# Fitting an antibody to a charged face of a DUF1653 protein

This site poses a problem of mixed chemistry. Glutamates, arginines, aromatic rings and methionines share one surface, so a binder must cover the greasy parts while supplying partners for the charges it shields from water. The target is a DUF1653 domain-containing protein from unclassified Candidatus Saccharibacteria, and the binder is an antibody Fv.

Target sequence: MEDPTPLTIEPGVYRHTKSGKRYEVLGVALHTEMNEQLVIYRPLYESQYEIFARPYAMFVESVMLGGQTVARFTRE

Starting design: VH: QVQLKESGPGLVAPSQSLSITCTVSGFSLTDQRMHWVRQPPGKGLEWLGIISTGGGAYYDSALMSRLSISKDNSKSQVFLKMNSLQSTDTAMYYCASTPVTSLDPGYYWGQGTLVTVSA VL: DVLMTQTPLSLPVSLGDQASISCRSSQILDDHLGDIYLEWYLQKPGQSPKLLIYKGSIRASGVPDRFSGSGSGTDFTLKISGVEAEDLGVYYCFQRRHSPYTFGGGTQLEIK

Predicted starting complex, target first:
């Protein structure tokens, strides 16, 4: 199993477009069992979990909202 | 144009191993997750396992000791190997894709290949 | 494993009727961002399954407006308004929230 080419993401505060919730993006991690890359981020609201992880492609993608294609997360 | 095509042995004797190849065109295996699904004649769909874009594989818990999923990105091929076949493993075997994003397209299925386990 | 329970198992309808198919999961299929990992597939006689609905409610490309998906959490519904003969087949729900991923048992739509 070959390691994927490292992906990067600009650290900082991002807004989740659909919910308006804000997150601090820390970077990209490798999931060692799935061999997939995950964006690691911290909620900027009270949450049961201190840190979340999401597949890179699902973090950086655009989504349809109200008939418009918009970024899923927008950097502030 | 996306195509997925399974190629398998057709008839297999009990206790032998099954090898099926899924050949993909129209997308890169580095961009899609690939699944194996089977369907016994007259019965429902049964998920067998997944291989990620990076090559990590997860399996159905009841079958994991007998299953192996691997791929060759450069050949656009995904492989299913199953050991210790019994008659209850007779089924149509499908490969299918799901996207790494949350938007379509990327949900594709092959035509399936029938594997019959018979003495 | 997540148990996916579909009802009814068999659904006879007249052409033009509305059909409603239920899928219940033993665990929540939403994530913390509200994404729903529930798909609906149709398998017509003699064919491979084909995606109808993803993310619980979004129609796949080329799927007619008479198909609609709804629900969240553990309860999901597929509705077909104005059933046509080409809708004949077996409908499956499929969850991709919790590994191992699991299909429902299927609902056979029959024209009576």
């Amino acid at each position: 199993m070959e390691d994927p080419t490292p992906l990067t993401i600009e650290p900082g505060v991002y807004r989740h477009t659909k919910s308006g919730k804000r997150y601090e993006v820390l970077g990209v991690a490798l999931h060692t069992e799935m061999n997939e890359q995950l964006v690691i981020y911290r909620p900027l609201y009270e949450s049961q979990y201190e840190i979340f992880a999401r597949p890179y492609a699902m973090f950086v993608e655009s989504v349809m909202l109200g008939g418009q294609t918009v970024a899923r997360f927008t950097r502030e | 144009q996306v195509q997925l095509k399974e190629s398998g042995p057709g008839l297999v004797a009990p206790s032998q191993s099954l090898s099926i190849t899924c050949t993909v065109s129209g997308f890169s295996l580095t961009d899609q997750r690939m699944h194996w699904v089977r369907q016994p004649p007259g019965k429902g769909l049964e998920w067998l396992g997944i291989i990620s874009t990076g090559g990590g594989a997860y399996y159905d818990s009841a079958l994991m000791s007998r299953l192996s999923i691997s791929k060759d990105n450069s050949k656009s091929q995904v492989f299913l190997k199953m050991n210790s076949l019994q008659s209850t493993d007779t089924a149509m075997y499908y490969c299918a894709s799901t996207p790494v994003t949350s938007l379509d397209p990327g949900y594709y299925w092959g035509q399936g290949t029938l594997v019959t386990v018979s003495a | 494993d997540v148990l996916m329970t579909q009802t009814p198992l068999s659904l006879p309808v007249s052409l033009g009727d509305q059909a409603s198919i239920s899928c219940r999961s033993s665990q929540i299929l939403d994530d913390h961002l509200g994404d729903i990992y529930l798909e609906w597939y149709l398998q017509k006689p003699g064919q491979s399954p084909k995606l109808l609905i993803y993310k619980g409610s979004i129609r796949a490309s080329g799927v007619p407006d008479r198909f609609s998906g709804s629900g969240s959490g553990t309860d999901f519904t597929l509705k077909i308004s104005g059933v046509e003969a080409e809708d004949l087949g077996v409908y499956y729900c499929f969850q991709r929230r919790h590994s191992p991923y699991t299909f429902g048992g299927g609902t056979q739509l029959e024209i009576k």

The structures and the effects on binding described here are a prediction model's estimates, and none has been measured. Binder residues carry H: or L: for the heavy or light chain, and target residues have no prefix. Numbering is sequential along each chain, with no antibody scheme applied. Each step mutates the running best, initially the starting design, and is compared with it.

## CDR-L1 and its heavy-chain partners

Step 1 combines H:Y58I, L:H32K and L:D35N. Beforehand, H:Y58 rests against M34, L:H32 hydrogen-bonds to Y41 and lies against F52, and L:D35 forms salt bridges with R54 and R72. Against the target, the combination makes for a far worse predicted binder. The model cannot place it reliably, so its contacts are unknown. Removing an acid and adding a base near arginines is a plausible cause.

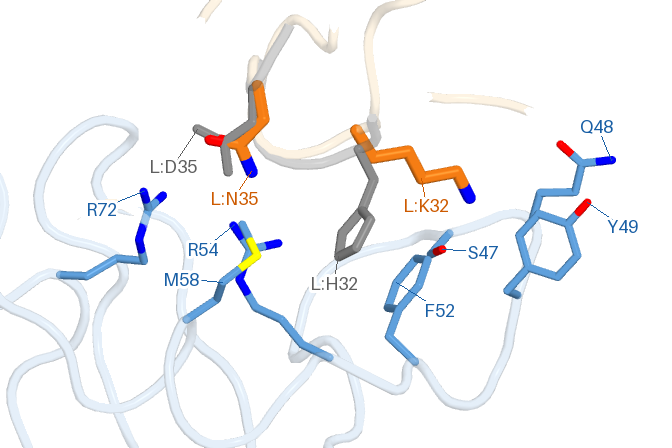
L:H32K and L:D35N, overlaid on the earlier pose near F52, R54 and R72, with old side chains gray, new ones orange and target residues blue. These views use one predicted model apiece and draw its polar contacts as dashes; a bond that most other predictions lack is treated as absent in the text.

Step 2 makes H:R33L, H:T53S and L:L33F. H:R33 pairs with E36, H:T53 hydrogen-bonds to that same glutamate, and L:L33 nestles among H16, Y23, R54 and F73. The model suggests that this leaves affinity far lower than before. No dependable pose emerges. Leucine cannot hydrogen-bond to E36 through its side chain, and phenylalanine may crowd the light-chain site, but these effects cannot be separated.

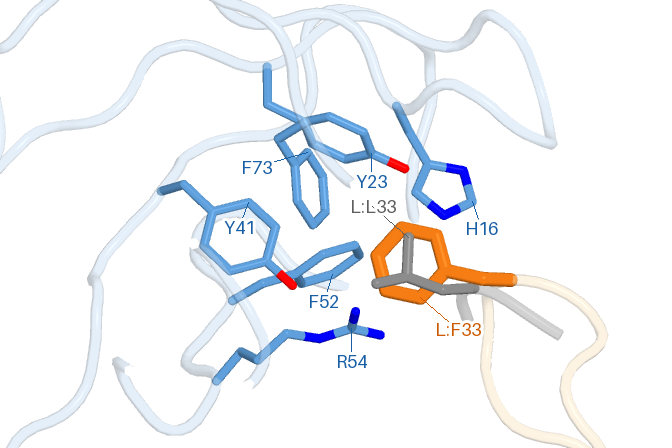
L:L33F among H16, Y23, R54 and F73.

Step 3 brings H:T53L, L:D31N and L:Y37E. The threonine bonds to E36, the aspartate pairs with R54, and the tyrosine only grazes R54 and M58. These mutations may render the binder far less potent, by prediction, than the running best. Its placement is uncertain, but the added glutamate apparently cannot make up for whatever is lost.

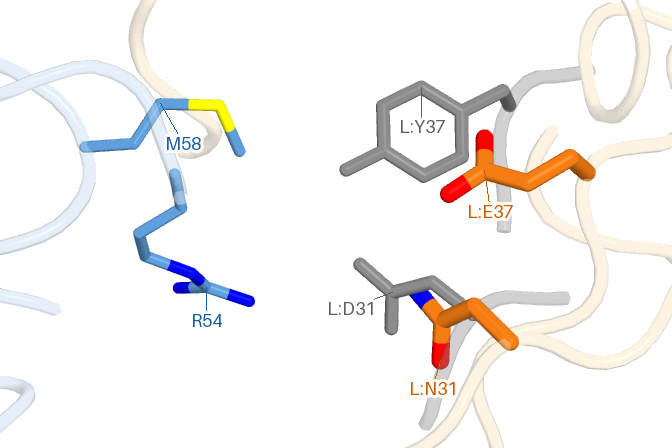
L:D31N and L:Y37E beside R54 and M58.

Step 4 tries H:T101F, L:H32F and L:D35K. H:T101 brushes A57, M58 and E61, L:H32 meets Y41 and F52, and L:D35 bridges R54 and R72. This variant is modelled as a much worse binder than the running best, without a trustworthy pose. Lysine at L:35 would face arginines with its own positive charge, a likely penalty, although either phenylalanine could contribute.

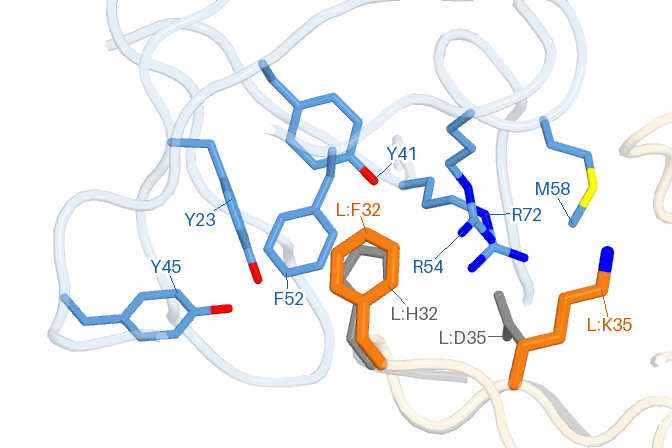
L:H32F and L:D35K, overlaid on the earlier pose near Y41, F52, R54 and R72.

## CDR-H2 and CDR-H3 at the target's glutamates

Step 5 makes only H:Y58R, replacing the ring that rests on M34. With it introduced, predicted affinity rises, and the variant becomes the running best. The arginine keeps the M34 contact and adds a salt bridge to E33, while L:H32 settles against Y41. Arginine probably suits this spot because its hydrocarbon stem can cover methionine while its charged tip reaches the neighboring acid.

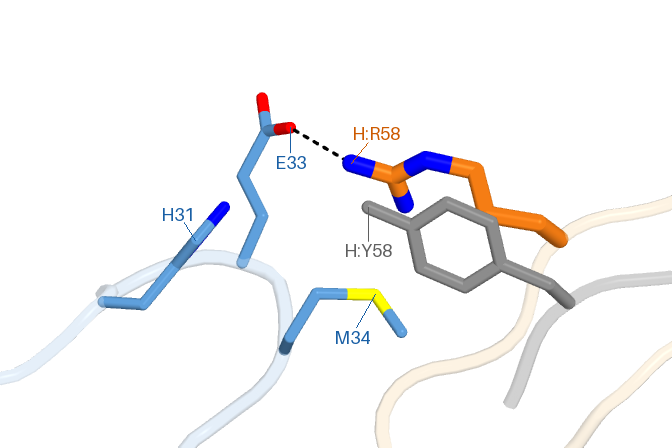
H:Y58R beside H31, E33 and M34.

Step 6 is H:S102Q. The serine hydrogen-bonds to E61 and R72, and its backbone also bonds to E61. The model says this mutation greatly weakens the interface. The glutamine finds no lasting contact, and H:V100 loses its hold on A57. In this setting, the longer side chain seems to unseat CDR-H3.

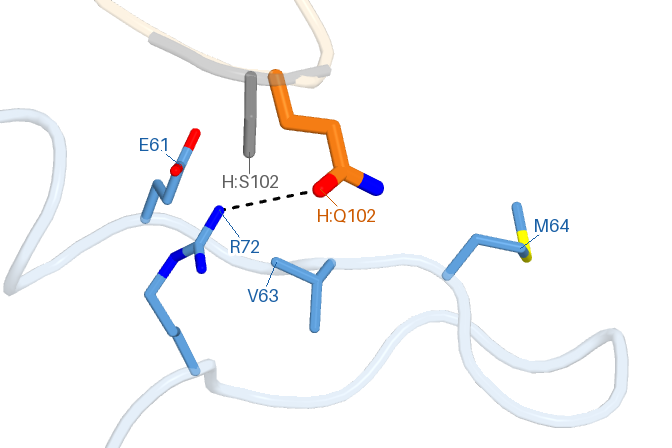
H:S102Q near E61, V63, M64 and R72.

Step 7 combines H:S52N, H:G54L and H:R58T. H:S52 bonds to the M34 backbone and leans on E36, the H:G54 backbone bonds to N35, and H:R58 engages E33 and M34. Together they make for a far worse computed binder. The asparagine and leucine merely skim the target, and threonine keeps M34 but loses E33. The H:R33–E36 bridge and H:V100–A57 contact also vanish. New contacts from H:T101 to E61 and H:L103 to M64 evidently fall short of compensating.

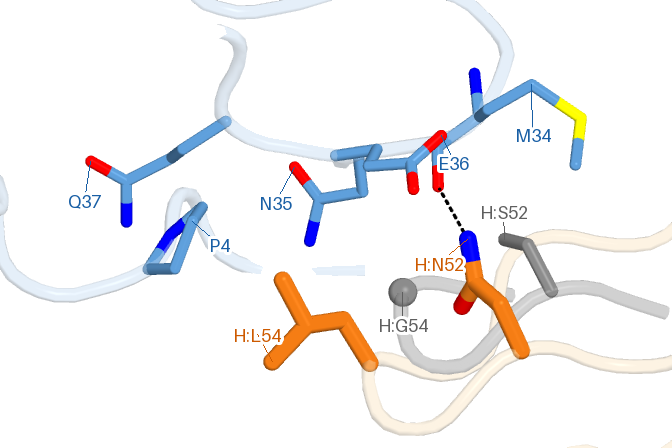
H:G54L and H:S52N near M34, N35 and E36.

Step 8 takes H:G54L alone, replacing the glycine whose backbone bonds to N35. The model suggests that affinity ends up far lower, and it offers no reliable pose. This mutation could therefore account for the previous result by itself. The loop may need glycine's small size, or its unusual backbone freedom, to approach N35.

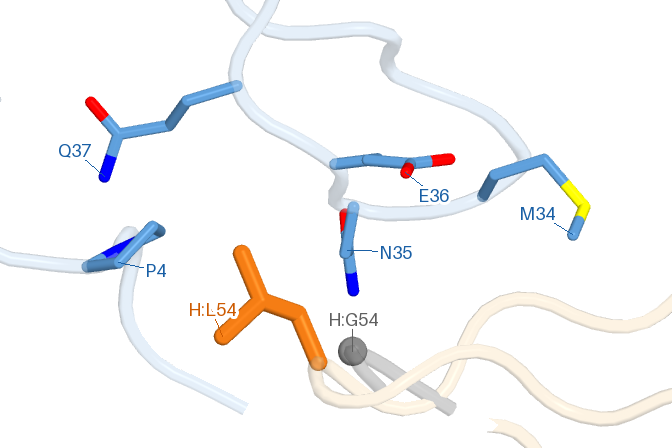
H:G54L near M34, N35, E36 and Q37.

Step 9 makes H:S52T, H:T53Y and L:Y37W. H:S52 contacts M34 and E36, H:T53 now only brushes E36, and L:Y37 grazes R54 and M58. The set may render the binder less potent, according to the model. Yet threonine preserves the M34 backbone bond, tyrosine lies on E36 and bonds to the Q37 backbone, and tryptophan covers M58. These contacts do not explain the decline, a reminder that touching more of the target need not help.

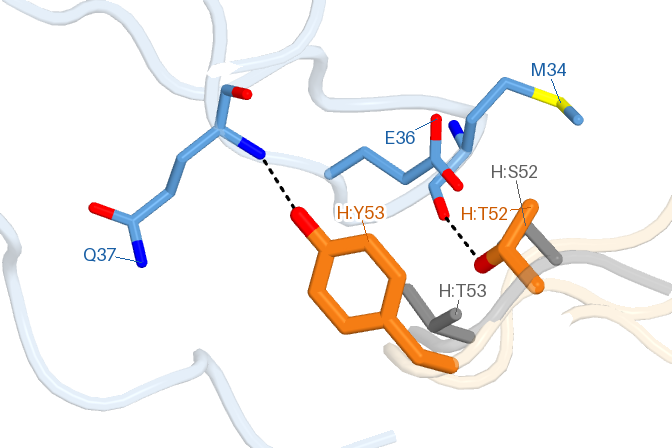
H:S52T and H:T53Y beside M34, E36 and Q37.

## Around E36, A57 and the aromatic patch

Step 10 brings H:G56Y, H:V100F and L:H32Y. H:G56 makes a backbone-to-backbone hydrogen bond with M34, H:V100 touches A57, and L:H32 sits among Y23, Y41 and F52, bonding to Y41. The variant is predicted to be a far worse binder than the running best, and its position is unresolved. Every replacement is bulkier, so crowding is a reasonable guess.

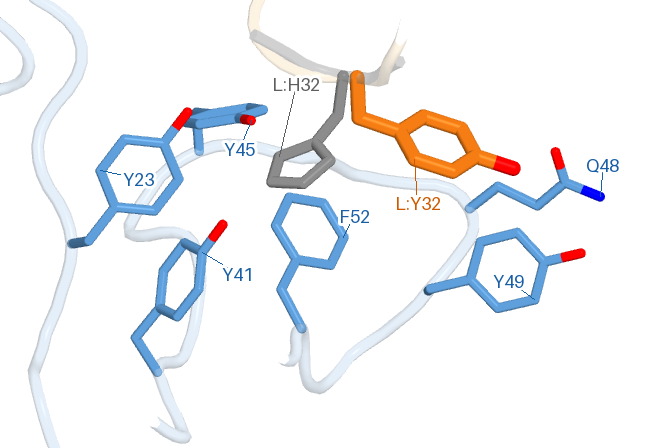
L:H32Y near Y23, Y41 and F52.

Step 11 combines H:R33Y, H:V100L and H:S102Q. The arginine pairs with E36, the valine touches A57, and the serine bonds to E61 and R72. With these introduced, computed affinity rises, and all three pass into the new running best. H:Y33 both hydrogen-bonds to E36 and lies against it, while H:L100 keeps A57. H:Q102 retains the backbone bond to E61, bonds to R72 and reaches V63, and H:T101 settles on E61. The glutamine that was costly alone is thus accommodated here, perhaps because its companions seat the loop differently.

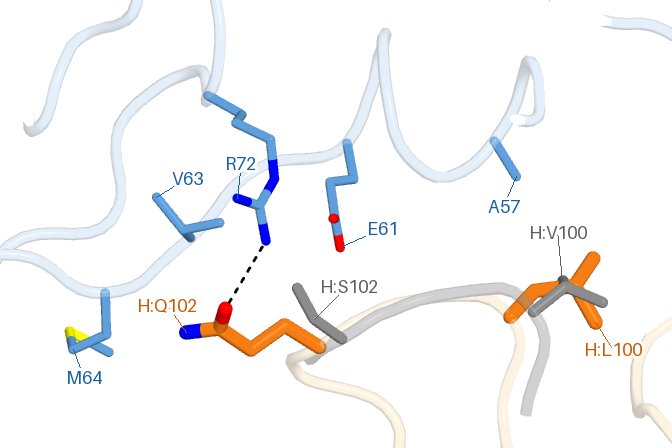
H:S102Q and H:V100L near A57, E61, V63 and R72.

Step 12 is H:Y33E, replacing the tyrosine that covers and bonds to E36. The model says it weakens the interface. The new glutamate sits close to E36, so repulsion between the acids probably adds to the cost of losing the ring and its hydroxyl.

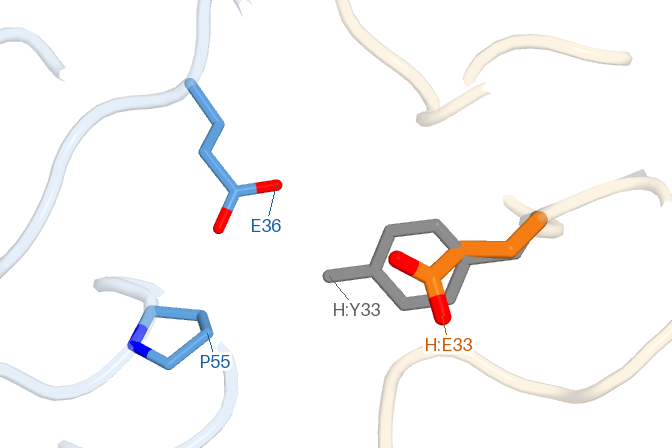
H:Y33E beside E36 and P55.

Step 13 makes H:Y33F, H:R58K and L:D31L, whose original residues engage E36, the E33–M34 pair and R54, respectively. Against the target, this makes for a far worse predicted binder, with no credible pose. Phenylalanine lacks the hydroxyl that bonds to E36, lysine offers a less extensive charged tip, and leucine cannot pair with R54. Any of these could matter.

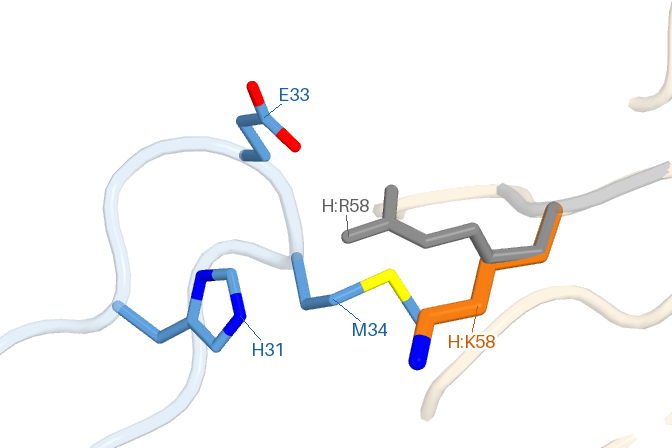
H:R58K, overlaid on the earlier pose near H31, E33 and M34.

## CDR-H3 and the surrounding loops

Step 14 tries H:T98F, H:T101G and H:P105D. Only H:T101 has steady target contacts, against A57 and E61. The model suggests that these mutations leave affinity lower than before. The glycine just skims M58 and E61, and the other new residues remain out of contact. H:L100 shifts from A57 to M58, which L:Y37 also meets, while H:Y33 and H:S52 no longer lie snugly against E36. Adding glycine and removing proline may loosen CDR-H3 enough to disturb its neighbors.

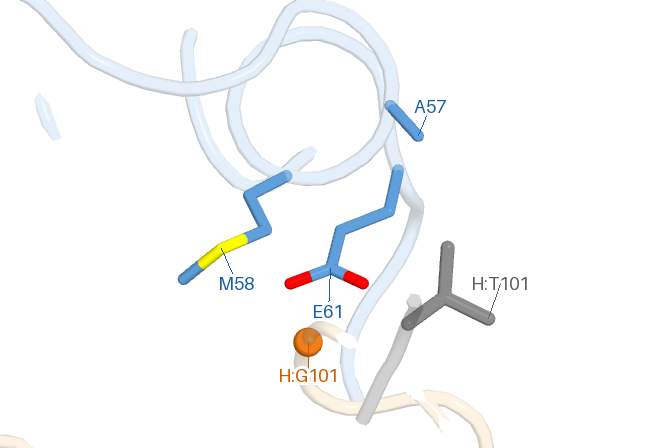
H:T101G near A57, M58 and E61.

Step 15 combines H:S52W, H:R58I and L:H32I. The serine meets M34 and E36, the arginine meets E33 and M34, and the histidine occupies the aromatic patch at Y41. This may render the binder far less potent, the model predicts. No pose can be trusted. The isoleucines cannot reproduce the bonds to E33 and Y41, and tryptophan may be too large for the serine's place.

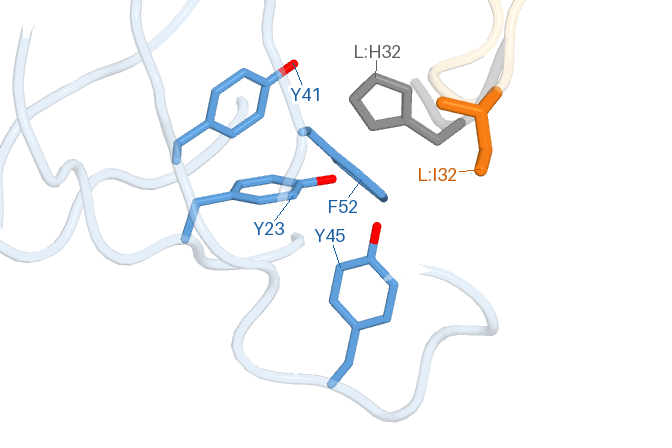
L:H32I among Y23, Y41, Y45 and F52.

Step 16 is H:Y33R, exchanging the tyrosine on E36 for the starting residue. The variant is computed to be a far worse binder than the running best. The salt bridge to E36 returns, but H:Q102 loses its bond to R72 and H:L103 leaves V63. This isolates tyrosine's value in the present background. As in step 6, H:R33 and H:Q102 fare poorly together, suggesting that H:33 influences how CDR-H3 sits.

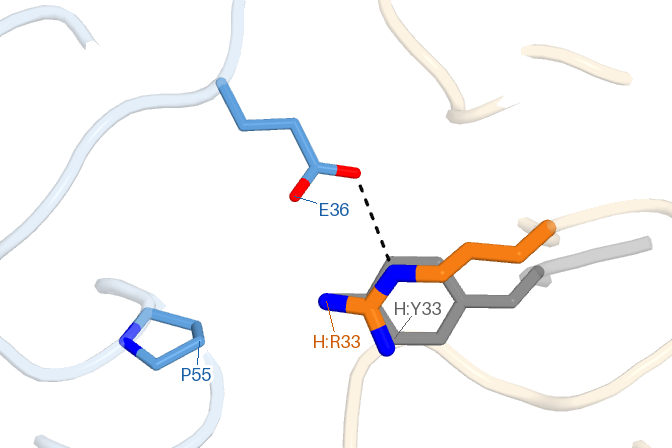
H:Y33R beside E36 and P55.

Step 17 makes H:Q32R, H:Q102S and L:S99T. H:Q32 and L:S99 have no lasting target contacts, while H:Q102 engages E61, V63 and R72. With these introduced, predicted affinity rises, and the variant becomes the running best. Serine gives up V63 but regains a side-chain bond to E61, keeping the backbone bond and the link to R72. That may explain the gain, although the other mutations, still out of contact, could act indirectly.

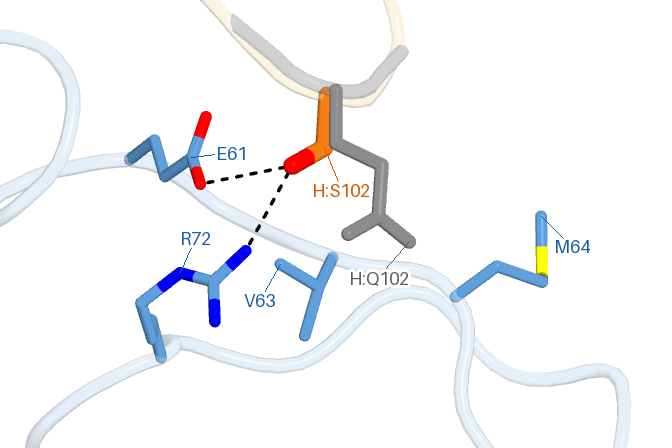
H:Q102S near E61, V63, M64 and R72.

## The whole interface

The step 17 variant is the best overall, with a confidently modelled interface and far better predicted binding than the start. It carries H:Q32R, H:R33Y, H:Y58R, H:V100L and L:S99T, with H:102 back at serine.

Final design: VH: QVQLKESGPGLVAPSQSLSITCTVSGFSLTDRYMHWVRQPPGKGLEWLGIISTGGGARYDSALMSRLSISKDNSKSQVFLKMNSLQSTDTAMYYCASTPLTSLDPGYYWGQGTLVTVSA VL: DVLMTQTPLSLPVSLGDQASISCRSSQILDDHLGDIYLEWYLQKPGQSPKLLIYKGSIRASGVPDRFSGSGSGTDFTLKISGVEAEDLGVYYCFQRRHTPYTFGGGTQLEIK

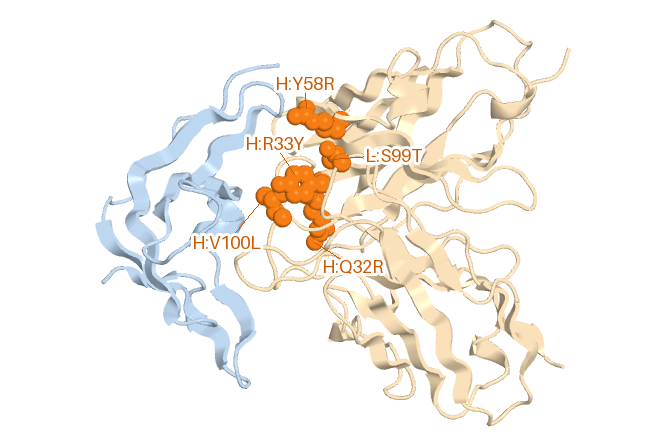
The final complex, with the target pale blue, the binder pale orange and side chains that differ from the start as orange spheres.

Along E33 to E36, the predictions favor side chains that combine nonpolar surface with a polar tip: arginine at H:58 for E33 and M34, and tyrosine at H:33 for E36. Between them, a compact CDR-H2 with H:S52, H:G54 and H:G56 hydrogen-bonds to M34 and N35. Single mutations support H:R58, H:Y33 and H:G54 most directly.

In CDR-H3, the favored arrangement puts H:L100 and H:T101 against A57, H:L103 against S62 and V63, and a small hydroxyl at H:102 between E61 and R72. Glutamine works there only in some backgrounds.

In CDR-L1, the predictions favor keeping acids at L:31 and L:35 for R54 and R72, histidine at L:32 for the aromatic patch, and leucine at L:33 between H16, Y23, R54 and F73. This evidence is less direct, since these positions change only alongside others. L:K55 remains near the like-charged R72, with its effect untested.

Overall, the predictions argue against placing an acid beside E36, stripping acids from around the arginines, or adding bulk where CDR-H2 approaches the target closely.